Interviewer: A phenylalanine flanked by glycines sits in a loop of the 14 kDa phosphohistidine phosphatase from Plectus sambesii, our target. Its sequence is: MDSVENVDIDGSGKFKYILIKVTDKTGKDSKFIVRGYGRCEFHDKIMEEVTSALGDKYTLDCVGGGKIVHHPDKKQMAVFGESQGFGQADHAKSIEILKKRYPDYSFSQEEAKE

The starting antibody Fv is: VH: EVQLVQSGAEVKKPGASVKVSCKASGYTFTKFYMYWVRQAPGQGLEWIGEIYPRSGEANFNEKFKSRATLTVDTSTSTAYLELSSLRSEDTAVYYCARHGSSTYWGQGTLVTVSS VL: DIQMTQSPSSLSASVGDRVTITCKASQNVDIALAWFQQKPGKAPKGLIYSARLLQSGVPSRFSGSGSGTDFTLTISSLQPEDFATYYCQQYLDGSITFGQGTKVEIK

Folding the sequences together gives this model.
Amino acid sequence: MDSVENVDIDGSGKFKYILIKVTDKTGKDSKFIVRGYGRCEFHDKIMEEVTSALGDKYTLDCVGGGKIVHHPDKKQMAVFGESQGFGQADHAKSIEILKKRYPDYSFSQEEAKE
Amino acid sequence: EVQLVQSGAEVKKPGASVKVSCKASGYTFTKFYMYWVRQAPGQGLEWIGEIYPRSGEANFNEKFKSRATLTVDTSTSTAYLELSSLRSEDTAVYYCARHGSSTYWGQGTLVTVSS
Amino acid sequence: DIQMTQSPSSLSASVGDRVTITCKASQNVDIALAWFQQKPGKAPKGLIYSARLLQSGVPSRFSGSGSGTDFTLTISSLQPEDFATYYCQQYLDGSITFGQGTKVEIK
């Protein structure tokens, strides 16, 4: 489980993201991870990529999606929205995970206008 | 234990309206789209539309857009489909379904339209 | 509208057979494709989402494949409880269309 990155997202820009519960094959150890990529046109594509990478070793459950706007220059992220196919992620949970990777960032659950 | 429980069967005359309810439990109602689908006797599945309970925004199959209304009551976790100007070809079982990585369906509501 | 065409319309097979059902989209739907099972008098039950991902609780004898316009549902070893009608569904960009269904009869 430690070899699974808690966060893997694009370094900048606006992109779709999903929150995934990862469980080892024994069913006893689990954690949540954040994945999001601008190359993925919709949330299902993100899930397919993560499952291709991790599905042999782990049971994966997408527990919702949304969007991230990643402003590395300002050290800011917005985490908001939903996936039509997977529903709305618990963005507070996603931000909790992101804060550990980006401890000096400010986060919001609203997209700033402009 | 996601459950979607629909209202009972209805018998209607042509020209009337019907309102079918779908009460959700076992999940956070406002976080998932709710779909409405119907199935005429001996036929396949036909999408009517969808609603996002958090916003109340709905999208429709163009075939139904002029006659269908989708609403929600978030305080009771209940979705509603209203279909107006009923015709005999609207006789079908109507389903609500919550989409997700696992999709859950209501038990269906038979609506019979006969003159 | 995106049209979904299933093949065959019906089939008969024996317990233990490998069964393959295909679904063709009139336009590219990428991997936004689901498969459902429906038994007579019952609501549909989800099997596959994102073209190949099993829903929770679905037996591993079910698998999905494909992307773009051509998709396949496979039952690797047909069981008596698999007698049903199977539907594909595309859900790209907030629109939904279903295939016409494939009835699987067990001899």

How do they meet?

Designer: Every structure and binding outcome here is computed by a prediction model, not measured. Numbering is sequential along each chain; HC and LC mark antibody heavy- and light-chain residues, and the rest are the target's. Both chains touch that phenylalanine, Phe86. The HC follows its loop from Glu82 to Gln88, while the LC also covers Phe42 and the helix carrying Asp44, Lys45 and Glu48.

Interviewer: Would HC Lys31→Ser with HC Arg54→Phe give me a better binder?

Designer: Yes, a better one by prediction, and it becomes the current lead. In CDR-H1, serine keeps lysine's backbone hydrogen bond to Gln88, which needs no long side chain. In CDR-H2, phenylalanine only grazes Gln88, where arginine makes a hydrogen bond. The contacts don't explain the gain.

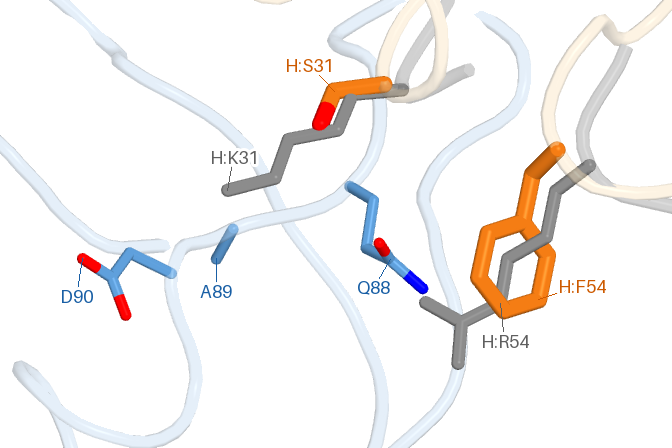
HC Lys31→Ser and HC Arg54→Phe near Gln88, with old side chains gray, new ones orange and target residues blue. The close-ups each come from a single predicted structure, whose polar contacts are dashed; the text follows the consensus of the predictions, so the two can differ.

Interviewer: Would you keep or drop HC Ser31→Asn with LC Ile31→Thr?

Designer: Drop it; predicted binding suffers badly, and no reliable pose emerges. The isoleucine, in CDR-L1, lies against Asp44, Lys45 and Glu48. Smaller, polar threonine may cover that helix poorly, though either mutation could be responsible.

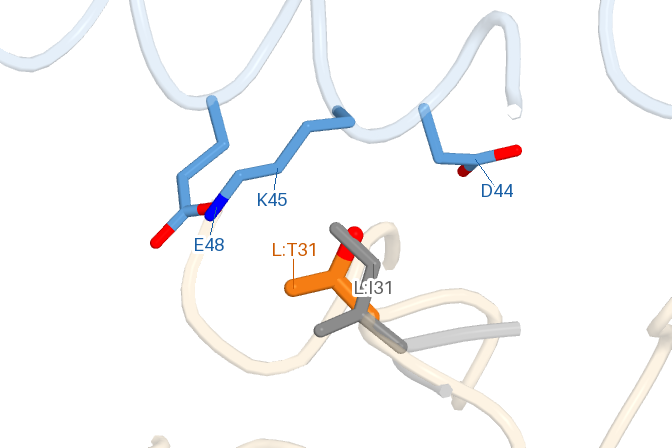
LC Ile31→Thr beside Asp44, Lys45 and Glu48.

Interviewer: Good or bad for binding: HC Ser31→Asn with LC Arg52→Ser?

Designer: Good, as predicted, and both enter the current lead. Asparagine adds a hydrogen bond to the Gln88 backbone, and HC Tyr52 now bonds to Gln88 too. That may outweigh losing the CDR-L2 arginine's salt bridge to Glu48. It also casts suspicion on threonine in the previous candidate.

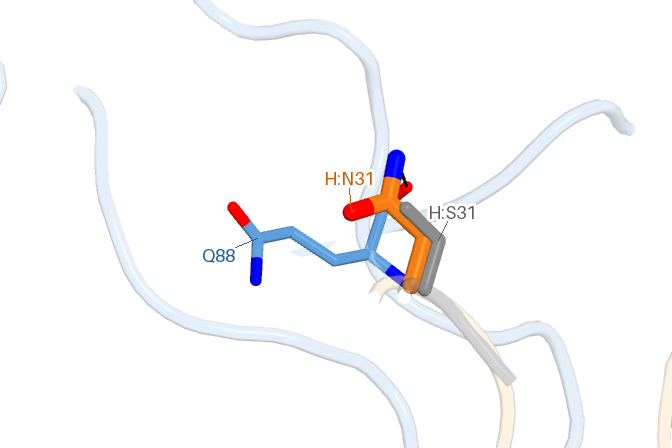
HC Ser31→Asn beside Gln88.

Interviewer: Would ordering HC Gly100→Ala with LC Tyr49→Leu improve on that?

Designer: No, the predicted binder is far worse. The CDR-H3 backbone still bonds to Gly85, and the framework leucine still touches Phe86, though LC Leu53 loses Thr51. So small a change hardly explains it; perhaps alanine strains the loop, or Phe86 prefers an aromatic partner.

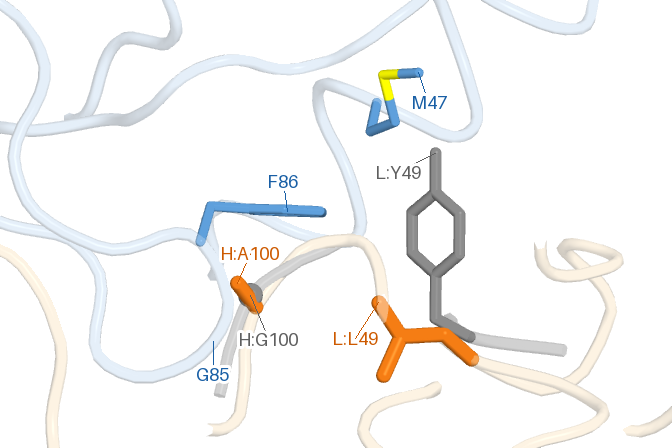
HC Gly100→Ala and LC Tyr49→Leu near Met47, Gly85 and Phe86.

Interviewer: Keep or drop HC Tyr33→Leu with LC Leu92→Asn?

Designer: Drop it; modelled binding falls sharply, with no dependable pose. The CDR-H1 tyrosine rests against Gln84, and the CDR-L3 leucine against Phe42. Losing a flat ring at one and a hydrophobic partner at the other could each hurt.

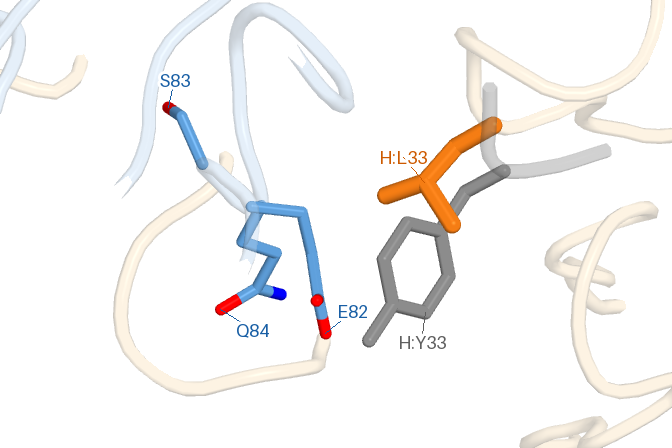
HC Tyr33→Leu near Glu82, Ser83 and Gln84.

Interviewer: Are HC Gly100→Asp and LC Ser50→Tyr good or bad together?

Designer: Very bad, in the prediction, which cannot place the antibody with confidence. The small CDR-L2 serine hydrogen-bonds to Asp44, where tyrosine may not fit. Aspartate would add bulk and charge where the HC backbone meets Gly85.

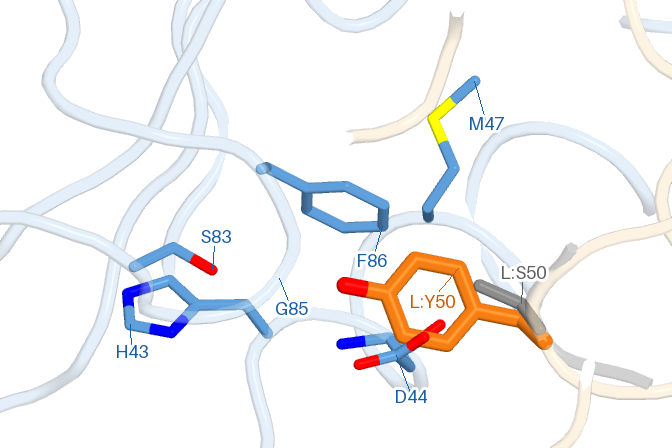
LC Ser50→Tyr overlaid on the earlier pose, near Asp44, Met47 and Phe86.

Interviewer: Would LC Leu53→Phe with LC Gly94→Thr bind better?

Designer: No, far worse by prediction, and the pose is uncertain. The CDR-L2 leucine contacts Met47 and Thr51, where a rigid ring may fit poorly. The CDR-L3 glycine bonds to Gln84 through its backbone, an arrangement threonine could distort.

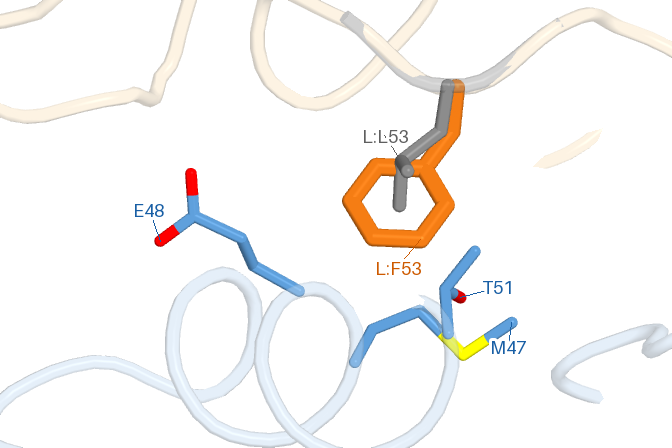
LC Leu53→Phe overlaid on the earlier pose, near Met47, Glu48 and Thr51.

Interviewer: Would you keep LC Leu53→Ile with LC Tyr91→Leu?

Designer: Drop it; expected binding is much weaker, without a trustworthy pose. The CDR-L3 tyrosine hydrogen-bonds to Asp44 and touches Gly85, spanning helix and loop. Leucine has no hydroxyl to offer, although isoleucine's different branching might also matter.

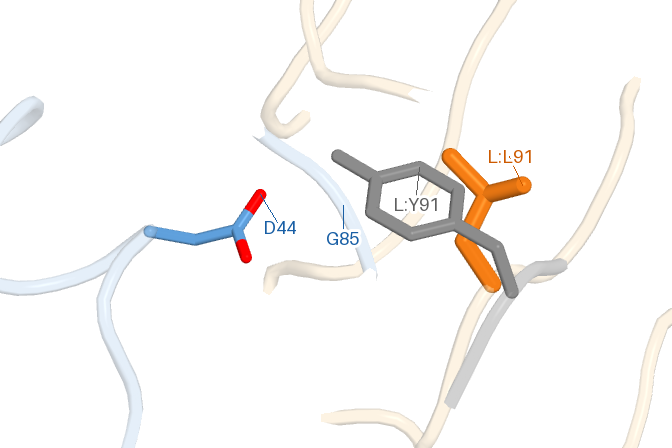
LC Tyr91→Leu overlaid on the earlier pose, beside Asp44 and Gly85.

Interviewer: Good or bad: LC Asp30→Glu with LC Tyr91→Asn?

Designer: Bad, by a wide predicted margin, and the pose is unresolved. The CDR-L1 aspartate touches Phe42 and forms a salt bridge with Lys45. Glutamate keeps the charge but lengthens the side chain, while asparagine may be too short to replace tyrosine at Asp44.

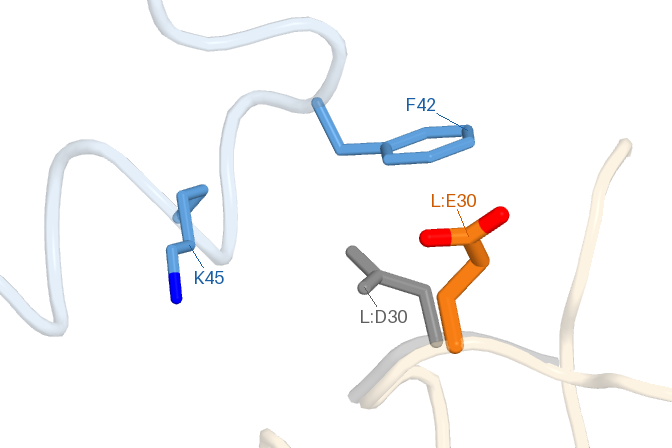
LC Asp30→Glu beside Phe42 and Lys45.

Interviewer: Would HC His99→Leu with LC Leu92→Phe beat the current lead?

Designer: No, it is predicted to bind far worse, with no convincing pose. The CDR-H3 histidine lies against Gly85, and leucine may suit that polar backbone less well. Phenylalanine stays hydrophobic but could crowd Phe42.

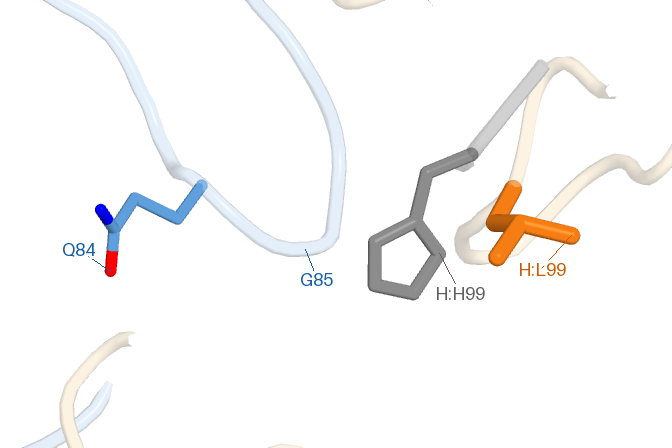
HC His99→Leu overlaid on the earlier pose, near Gln84 and Gly85.

Interviewer: Keep or drop LC Ile31→Thr with LC Gly94→Leu?

Designer: Drop it; computed binding suffers heavily and the pose is unreliable. Threonine again replaces isoleucine against the helix, and a side chain again appears where glycine bonds to Gln84. Both positions look sensitive, but neither mutation is tested alone.

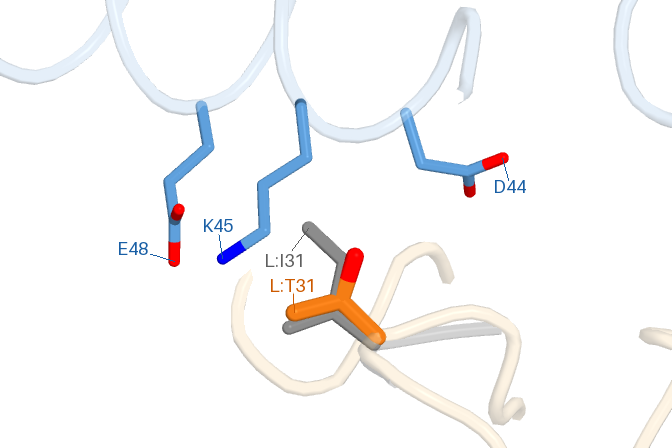
LC Ile31→Thr overlaid on the earlier pose, near Asp44, Lys45 and Glu48.

Interviewer: Is HC Tyr52→Asn with HC Gly100→Ser good or bad?

Designer: Very bad for predicted binding; no pose is credible. The CDR-H2 tyrosine reaches both Glu82 and Gln88, a span asparagine probably cannot manage. Alanine, aspartate and serine at HC 100 all appear in poor candidates, hinting that the close approach to Gly85 needs glycine.

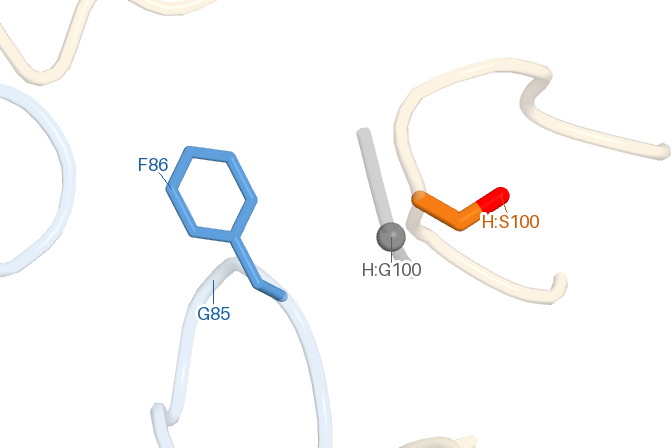
HC Gly100→Ser overlaid on the earlier pose, beside Gly85 and Phe86.

Interviewer: Would HC Tyr33→Phe with HC His99→Arg give me a better binder?

Designer: Yes, the prediction improves, and both join the current lead. Phenylalanine keeps the ring against Gln84 without the hydroxyl. Arginine contacts Gln84 instead of histidine's Gly85, and LC Leu53 gains Glu48. Enclosing Gln84 more fully may help, as might positive charge near an acidic site, though no new salt bridge appears.

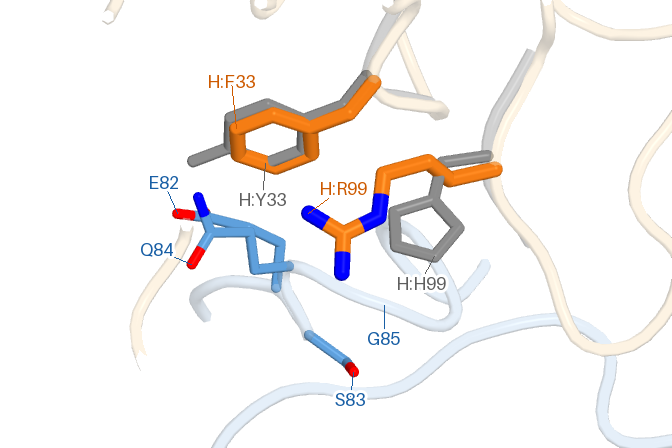
HC Tyr33→Phe and HC His99→Arg beside the loop from Glu82 to Gly85.

Interviewer: Would you keep HC Asn31→Ser with LC Ala32→Ile?

Designer: Drop it; predicted binding is far poorer. The pose changes, and HC 31 leaves Gln88 to bond with Asp44. Neither residue at LC 32, in CDR-L1, touches the target steadily. Since an earlier lead accommodates the serine, isoleucine's bulk may be disturbing neighbouring loops.

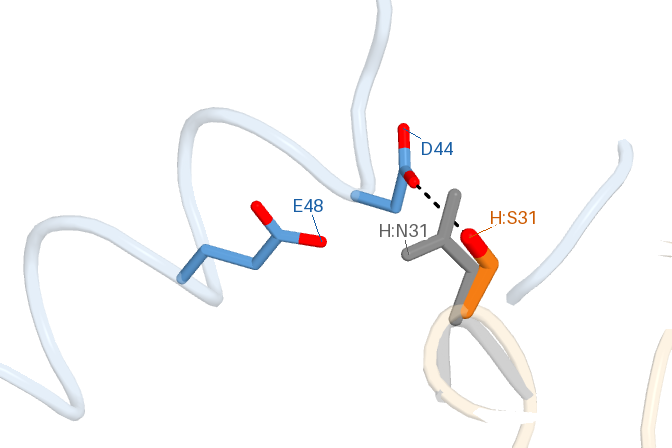
HC Asn31→Ser near Asp44 and Glu48, with the old binder overlaid on the new pose.

Interviewer: Good or bad: HC Phe33→Ser with HC Tyr52→Glu?

Designer: Bad, and strongly so in the model. Serine loses the ring's contact with Gln84, and HC Glu50 loses its hydrogen bond there. The new glutamate gives up Gln88 and puts negative charge near Glu82, probably repelling it. New contacts, including a bond from HC Arg99 to the Gln84 backbone, don't compensate.

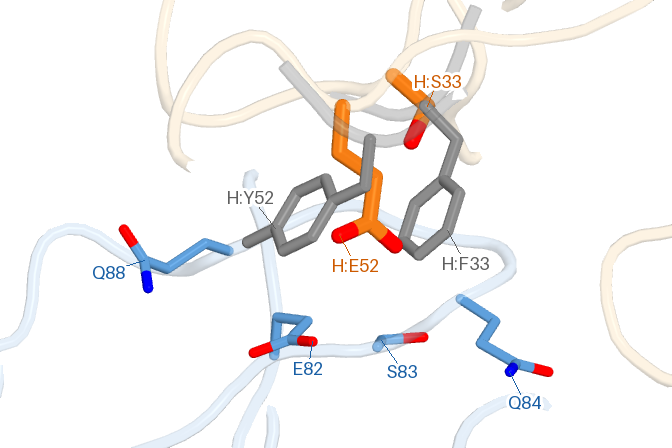
HC Tyr52→Glu and HC Phe33→Ser near Glu82, Gln84 and Gln88.

Interviewer: Would ordering HC Ser101→Ile with LC Ser50→Asn improve things?

Designer: No, expect a far worse binder, with no firm pose. The CDR-H3 serine hydrogen-bonds to Asp61 and the Cys62 backbone while touching Phe86; isoleucine lacks its hydroxyl. At LC 50, even polar asparagine may be too large beside Asp44.

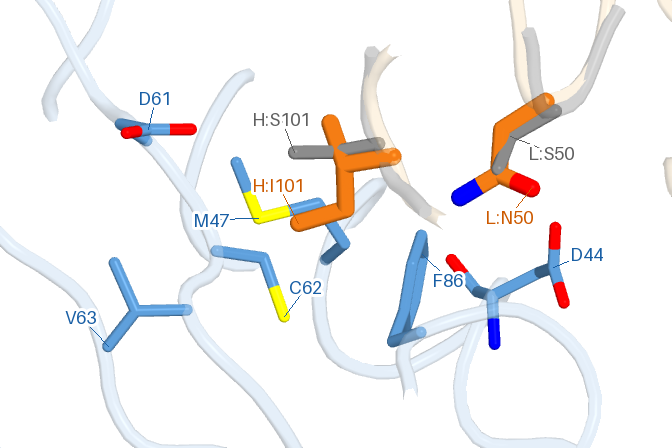
HC Ser101→Ile and LC Ser50→Asn overlaid on the earlier pose, near Asp44, Asp61, Cys62 and Phe86.

Interviewer: Keep or drop HC Asn31→Ser with HC Phe33→Tyr?

Designer: Either way; predicted binding hardly shifts, so the current lead stays. Serine retains the backbone bond to Gln88, and tyrosine still meets Gln84. The extra bonds to Gln88 from HC 31 and HC Tyr52 vanish at little apparent cost. This suggests HC Arg99 matters more than HC Phe33 in their shared gain.

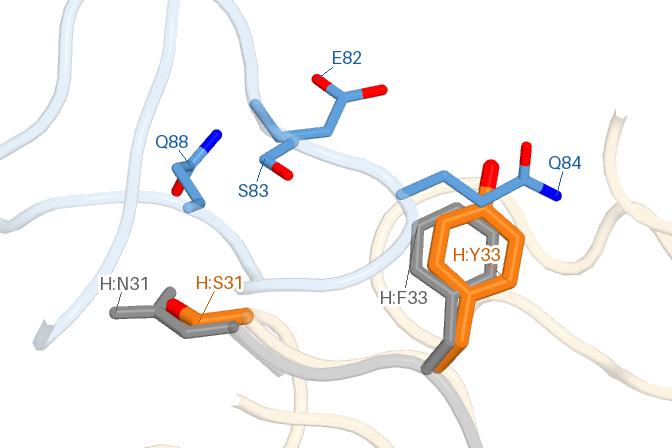
HC Asn31→Ser and HC Phe33→Tyr near Gln84 and Gln88.

Interviewer: Good or bad for binding: HC Phe33→Tyr with HC Arg99→Tyr?

Designer: Bad; the predicted loss is large. Tyrosine at HC 33 holds its Gln84 contact, but at HC 99 it abandons Gln84 and only brushes Gly85. The previous candidate tolerates HC Tyr33, so replacing arginine is the likelier cause.

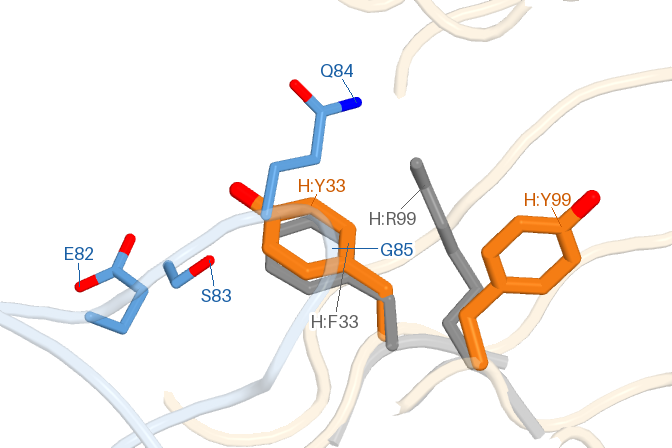
HC Phe33→Tyr and HC Arg99→Tyr beside the loop from Glu82 to Gly85.

Interviewer: Which design comes out best overall?

Designer: The current lead, carrying HC Lys31→Asn, HC Tyr33→Phe, HC Arg54→Phe, HC His99→Arg and LC Arg52→Ser. It is predicted to bind far better than the start, with a confidently modelled interface. Its sequence is: VH: EVQLVQSGAEVKKPGASVKVSCKASGYTFTNFFMYWVRQAPGQGLEWIGEIYPFSGEANFNEKFKSRATLTVDTSTSTAYLELSSLRSEDTAVYYCARRGSSTYWGQGTLVTVSS VL: DIQMTQSPSSLSASVGDRVTITCKASQNVDIALAWFQQKPGKAPKGLIYSASLLQSGVPSRFSGSGSGTDFTLTISSLQPEDFATYYCQQYLDGSITFGQGTKVEIK

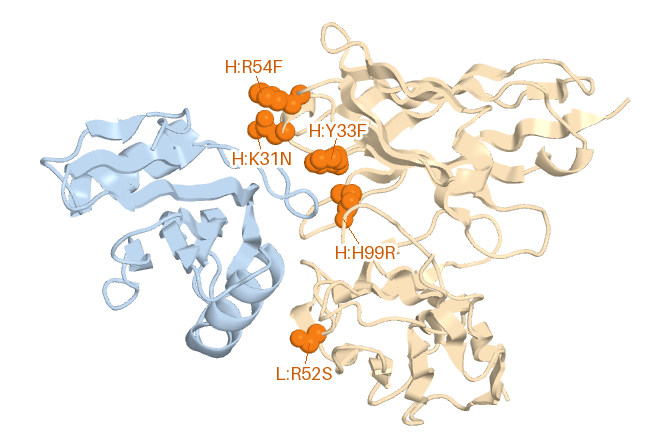
The whole final complex, with the target pale blue, the binder pale orange and side chains that differ from the start as orange spheres.

Interviewer: What does this target want from a binder?

Designer: Along the loop, the predictions favor an aromatic ring at HC 33 and arginine at HC 99 against Gln84, with hydrogen bonds to it from HC Glu50 and the LC Gly94 backbone. HC Gly100 bonds backbone to backbone with Gly85, as asparagine or serine at HC 31 does with Gln88. HC Tyr52 spans Glu82 and Gln88. HC Phe32 and LC Tyr49 supply rings beside Phe86, and HC Ser101 a small hydroxyl for Asp61 and Cys62.

At the helix, they favor hydroxyls from LC Ser50 and LC Tyr91 for Asp44, a carboxylate from LC Asp30 for Lys45, and aliphatic cover from LC Ile31 and LC Leu53, with LC Leu92 against nearby Phe42.

Because the mutations come in pairs, individual blame remains an inference. Still, the predictions argue against adding side chains to those glycines, enlarging the contact serines or LC Ala32, removing the rings around the loop, or placing negative charge beside Glu82.